# Swapping side chains on a minibinder for a bacterial CRM domain

The target was a bacterial CRM domain-containing protein.

Target sequence: MTSKQRAYLRSLAMNLTPLFQIGKSSLTPELVTAVTEGFHTHELIKITVLKNCMEDPRKIAEMLAGRTRSEVVQVIGRKIILYRPFKDEPKIILPKS

Starting minibinder sequence: MRTLREYIEMMLREVRSDPLAYEFLLRLLERVERGDESAAAAAVPLFAIEDEEEKENMARLIREHIREFLRALRAWKRSQ

Predicted structure:
Amino acid sequence: MTSKQRAYLRSLAMNLTPLFQIGKSSLTPELVTAVTEGFHTHELIKITVLKNCMEDPRKIAEMLAGRTRSEVVQVIGRKIILYRPFKDEPKIILPKS
Amino acid sequence: MRTLREYIEMMLREVRSDPLAYEFLLRLLERVERGDESAAAAAVPLFAIEDEEEKENMARLIREHIREFLRALRAWKRSQ
């Protein structure tokens, strides 16, 4: 994913409402399942890391992206933005280069 | 600790604010109805619940009252 494509995804994510909340238990199998299922209906997902989660949001984002076959678009404060395009009819059209 | 009705209202608030949350929840709750107990816990991260005991309680109520959750979700959709 190019820097231009990443910037485009960040601009789309600015207005997203967080879909999932990550709490005290941090990265759990249930969270991985939830995010994986979320990618059947969303290509871009914003997640809030609640204050009671002591794990570094950047570390969580990297592990979660790996487990869900998605890409980290951004980690800012306690927000994580993940991207996974639909295989067949992608809704988000990335700029070329 | 929230009641069954309060959790159903929390669910309905989420789908009002994000229509794609409806498709997500429907997929998971139908799995719960078919006997996939782990799907109930996977629905909980959608909600801003900080207390771990409350998260477990919500997952339990979803499993025990799956038909009530599905009825409410589908009724909301029909009213859209």

Every complex described here was modeled and every binding outcome predicted from those models, with nothing measured.

1. The candidate carried P45→H. Predicted outcome: no real change in affinity from the starting design, which remained the baseline. In the binder's third helix, P45 had made a backbone-to-backbone hydrogen bond with target Q21 and rested against target L31 and A34. Histidine kept that bond and the L31 contact, added a hydrogen bond to the Q21 backbone, and let go of A34. The gain and loss may have canceled out.

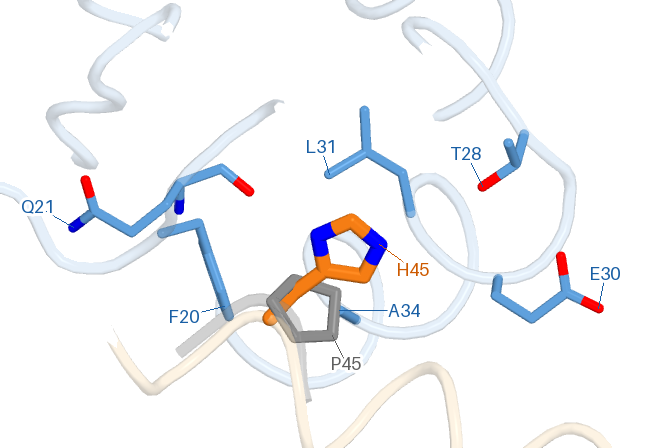
P45→H, with the old side chain in gray, the new one in orange, and target F20, Q21, T28, E30, L31 and A34 in blue. Only one of the repeated predictions is pictured each time, with dashes for its possible hydrogen bonds; only those that persist from model to model count as bonds in the text.

2. In the E50→R variant, predicted recognition of the target was about equal to the baseline's. Binder E50, in a loop, had a backbone hydrogen bond to target N52, whereas arginine only grazed target L50 and N52. Neither that bond nor the charge seemed to count for much, and E50 stayed.

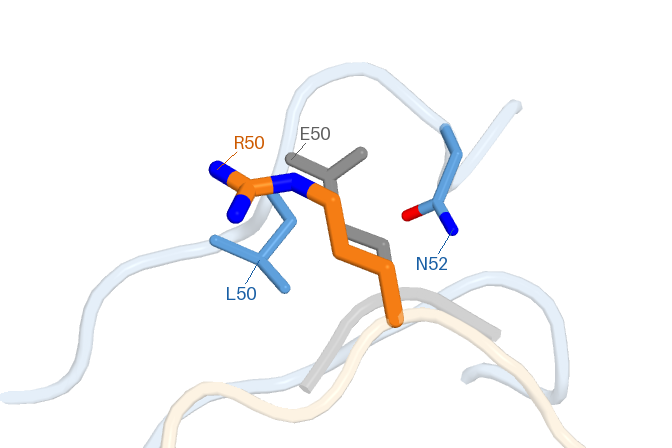
E50→R beside target L50 and N52.

3. My read on the prediction for L20→E: probably a loss in affinity. L20, in the binder's second helix, had leaned on target H42, and the glutamate version could not be placed reliably. Trading a hydrophobic contact for a negative charge close to the binder's own D18 may have been unfavorable in this setting. The baseline kept its leucine.

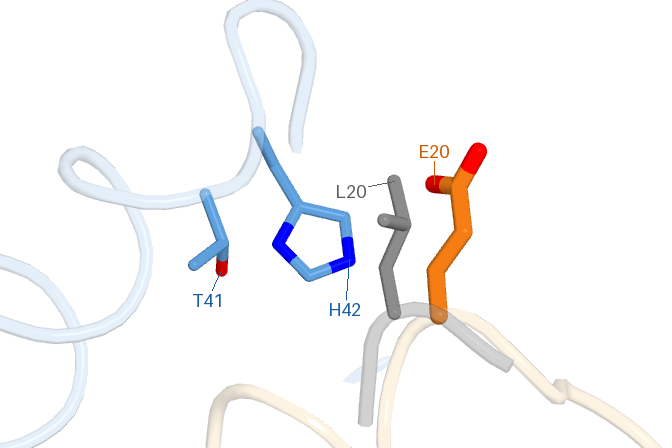
L20→E with target T41 and H42.

4. Relative to the baseline, A41→G was predicted to bind better. Binder A41, in the third helix, had sat against target E30, which glycine hardly reached. Losing a methyl group might have let the helix settle more comfortably, though the contacts alone did not explain the gain. This candidate became the baseline.

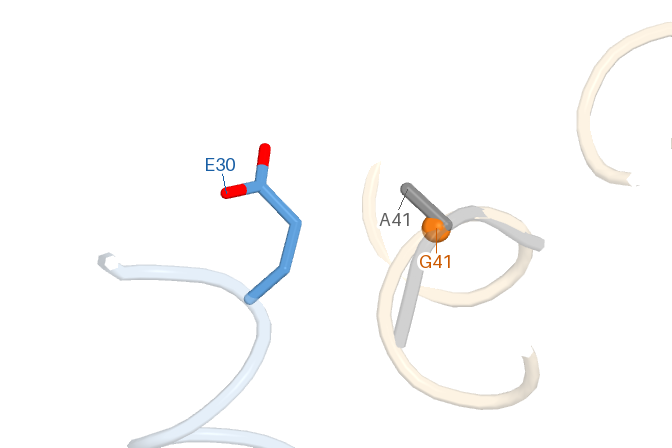
A41→G next to target E30.

5. The swap was L46→F. Predicted outcome: loss of affinity. Leucine, in the binder's third helix, had touched target L19. Phenylalanine reached both L19 and F20 of the target, but binder F24 lost its contact with target A34. One reading is that the added ring disturbed the packing of another bulky residue on the same patch. The swap was dropped.

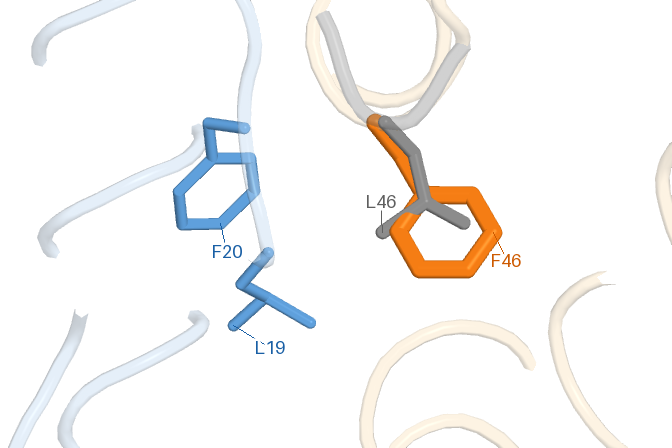
L46→F alongside target L19 and F20.

6. With K55→W, modeled recognition of the target was far poorer than in the baseline. Binder K55, in the fourth helix, had only skimmed target G23 and K24, and the tryptophan variant gave no trustworthy bound arrangement. Such light contacts did not account for so large a drop, although a rigid ring may not have fitted where a flexible, charged chain did. K55 stayed.

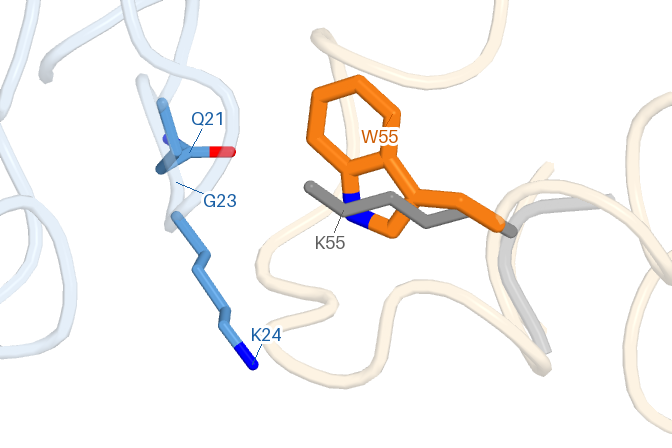
K55→W with target Q21, G23 and K24.

7. I read the prediction for F47→L as a probable loss in affinity. F47 sat in a binder loop, just brushing target Q21, and with leucine the binder's placement became uncertain. The ring may have supported the loop's own shape, since it did so little directly at the interface. The baseline was unchanged.

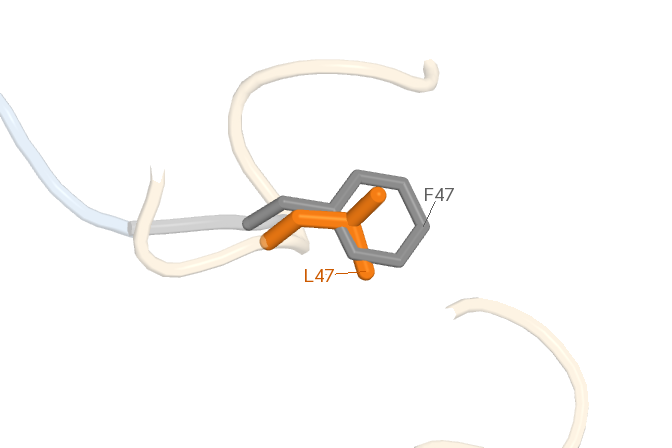
F47→L, with no target residue near enough to be drawn.

8. Compared with the baseline, F24→V was predicted to bind far better. From the binder's second helix, F24 had pressed against target F20, A34, E37 and G38, and valine kept only F20 and G38. Elsewhere, binder L20 gained a backbone hydrogen bond to target H42, while binder L46 lost touch with target L19. The ring was plausibly too big for this spot, and a compact hydrophobic side chain let the helix seat better. Touching more residues need not mean a better fit. V24 joined G41 in the baseline.

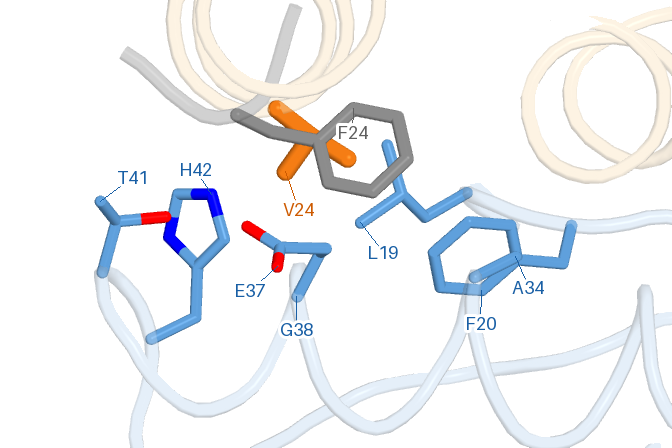
F24→V among target L19, F20, A34, E37, G38, T41 and H42.

9. The candidate put P45→H on the baseline containing G41 and V24. Predicted outcome: gain of affinity. As before, histidine kept proline's backbone bond with target Q21 and its contact with target L31, added a bond to the Q21 backbone, and gave up target A34. This time it also lay against target E30, and binder R27 gained packing against target E37. The two smaller side chains may have shifted the binder enough for a previously neutral swap to pay off. H45 was carried forward.

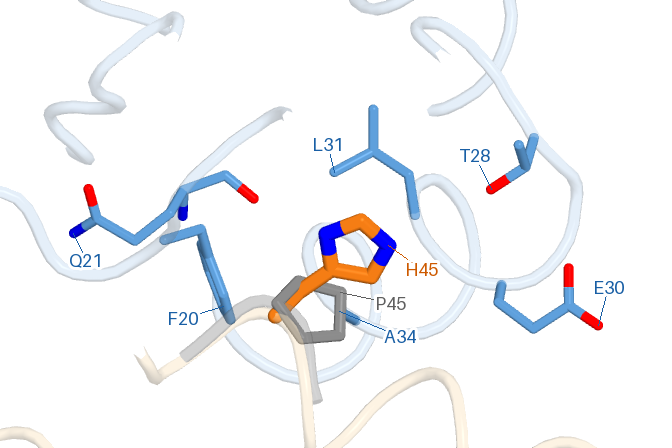
P45→H with target F20, Q21, T28, E30, L31 and A34.

10. In the L28→K/A42→M variant, predicted recognition fell far below the baseline's. Binder L28, in the second helix, had rested on target E37, and binder A42, in the third, had nestled against target T33 and A34. Neither replacement could be positioned with confidence. Methionine may have been too long for alanine's space, but the two swaps came together, so the blame could not be assigned. Neither was kept.

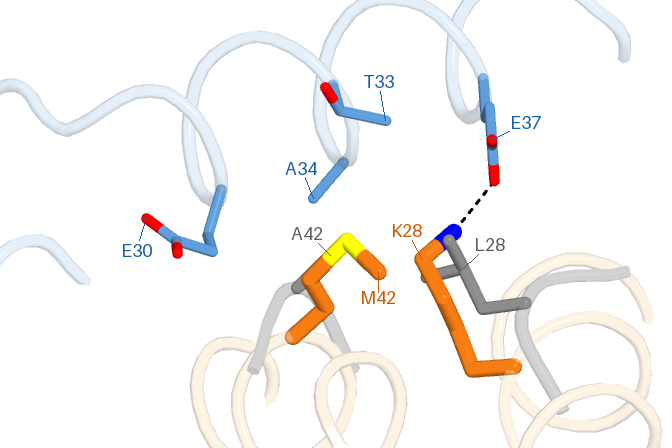
L28→K/A42→M with target E30, T33, A34 and E37.

11. My read on the modeling of A42→K: probably a large loss in affinity. Alanine's contacts with target T33 and A34 gave way to a complex with no dependable geometry. Lysine might seem a good partner for the acidic residues on that target helix, but the room available probably mattered more than charge. Changing position 42 alone was enough to do the damage, and alanine stayed.

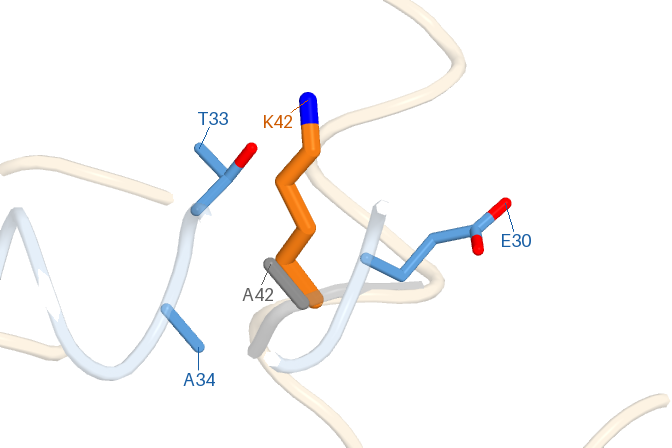
A42→K facing target E30, T33 and A34.

12. Against the baseline, V24→Y/A42→Y was expected to bind far worse. Binder Y24 kept valine's contacts with target F20 and G38, reached target E37 and hydrogen-bonded to the backbone of target A34. Binder Y42 added target E30 to alanine's partners, T33 and A34. Binder H45 gained a hydrogen bond to E30 but lost its extra bond to the target Q21 backbone, and binder R27 and L28 both stopped packing against E37. The rings seemed to make their contacts at their neighbors' expense, though their separate effects were unknown. Both were discarded.

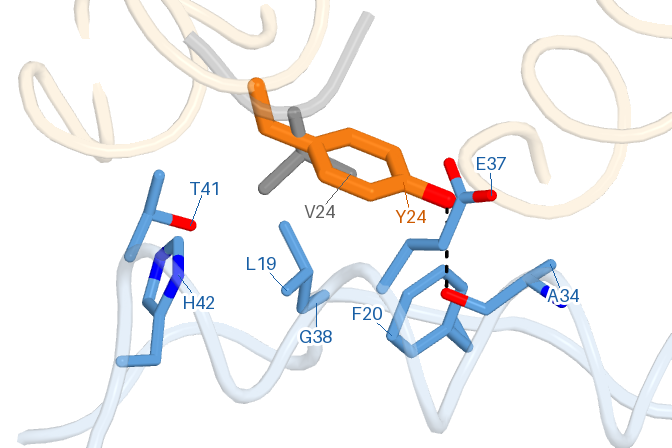
The V24→Y swap among target L19, F20, A34, E37, G38, T41 and H42.

13. The swap was L46→F, now in the presence of V24 and H45. Predicted outcome: essentially no change in affinity. In this baseline, leucine touched target F20. Phenylalanine covered target L19 as well, and binder V24 picked up target E37. The penalty seen in candidate 5 was gone, perhaps because position 24 no longer held a competing ring. With no clear benefit either, L46 remained.

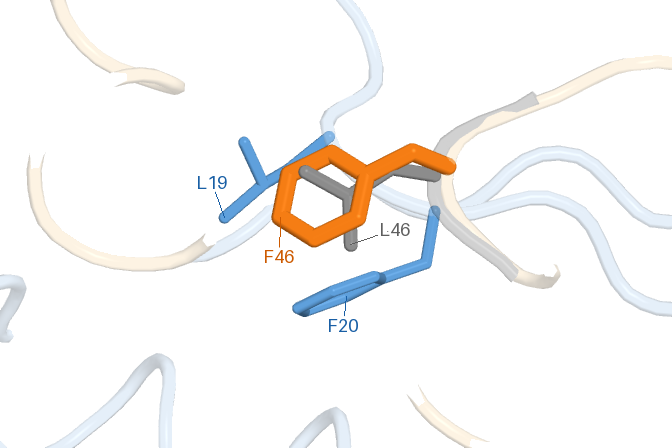
L46→F beside target L19 and F20.

14. In the D18→N/L20→E variant, predicted recognition of the target improved over the baseline. At binder loop position 18, asparagine lay against target T17 just as aspartate had. At position 20, glutamate preserved leucine's packing against target H42 and added hydrogen bonds to it through both backbone and side chain. L20→E alone had fared worse in candidate 3, so removing the neighboring negative charge may have helped accommodate it. Other positions had also changed since then, however, and neither swap could be credited alone. Both entered the baseline.

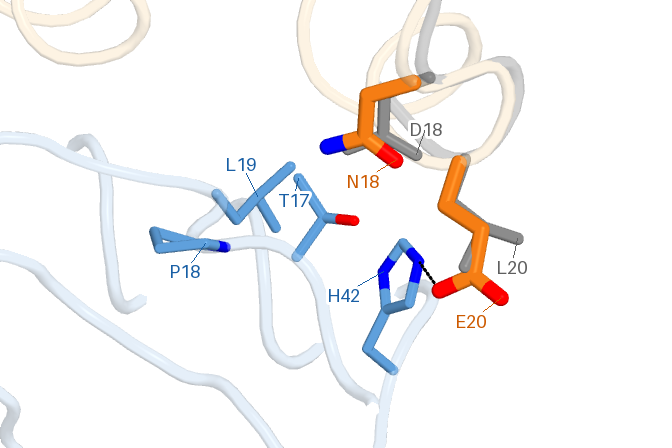
D18→N/L20→E with target T17, P18, L19 and H42.

15. My reading of the prediction for E20→G: probably no real difference. Glycine gave up glutamate's side-chain hydrogen bond and packing with target H42 but kept the backbone bond, while binder N18 gained a hydrogen bond to the backbone of target P18. Either the new bond compensated, or the glutamate side chain had contributed little. E20 stayed.

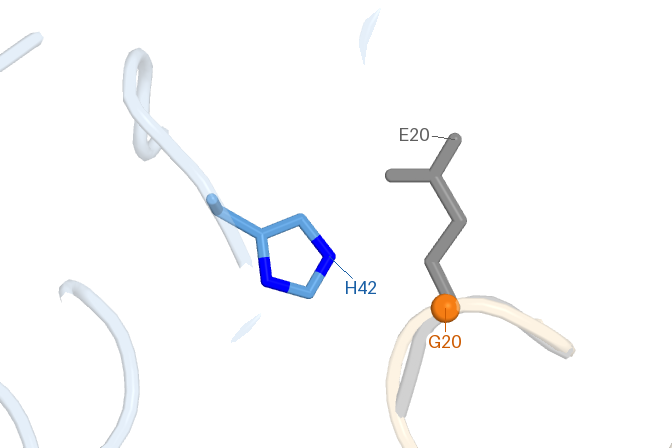
E20→G next to target H42.

16. Relative to the baseline, E52→L was predicted to bind about the same. E52, in the binder's fourth helix, had lain along target K24 and hydrogen-bonded to its backbone and to target S25. Leucine retained only the packing against K24. Those bonds may have been worth little, as often happens where water can compete for them. The baseline kept E52.

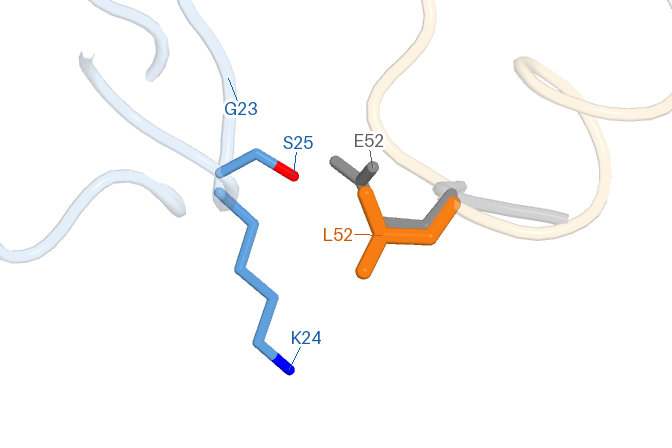
E52→L with target G23, K24 and S25.

The best design overall was candidate 14, which carried D18→N/L20→E/F24→V/A41→G/P45→H. It was predicted to bind far better than the starting design, and its interface was modeled with confidence.

Final sequence: MRTLREYIEMMLREVRSNPEAYEVLLRLLERVERGDESAAGAAVHLFAIEDEEEKENMARLIREHIREFLRALRAWKRSQ

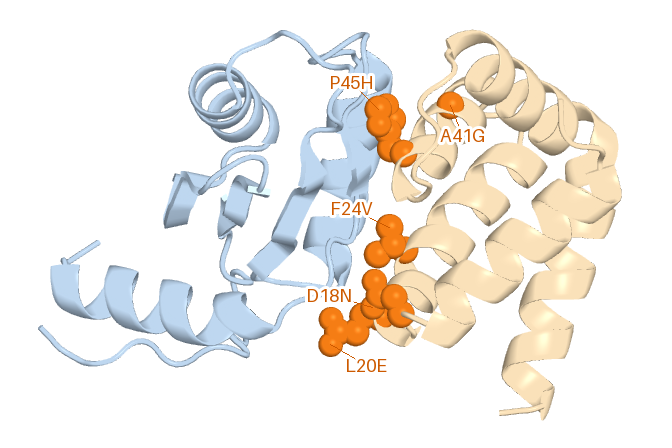
The whole final complex, with the target in pale blue, the binder in pale orange, and side chains that differ from the start as orange spheres.

For this target, the predictions favored compact side chains at the center of the interface. Binder position 24 did best with a small hydrophobic valine against target F20 and G38, position 42 with alanine against target T33 and A34, and position 41 with glycine. Once those were present, histidine was preferred at 45, bonding to target Q21 and resting on target E30 and L31. Either leucine or phenylalanine at 46 could then cover target F20.

Around that center, the favored design formed salt bridges from binder R27 and R31 to target E37, with binder L28 packed against the same residue and binder E23 against target T41, though none of these was varied alone. The binder's N18 and E20 were favored as a pair near target T17 and H42, and glycine served about as well at 20, keeping the backbone bond. Binder positions 50 and 52 tolerated the replacements tried.

The predictions disfavored every candidate with a large side chain at binder position 42, along with those carrying an aromatic ring at 24, tryptophan at 55 or leucine in place of F47. Overall they rewarded fit more than added bulk, and the value of a swap depended on the residues around it.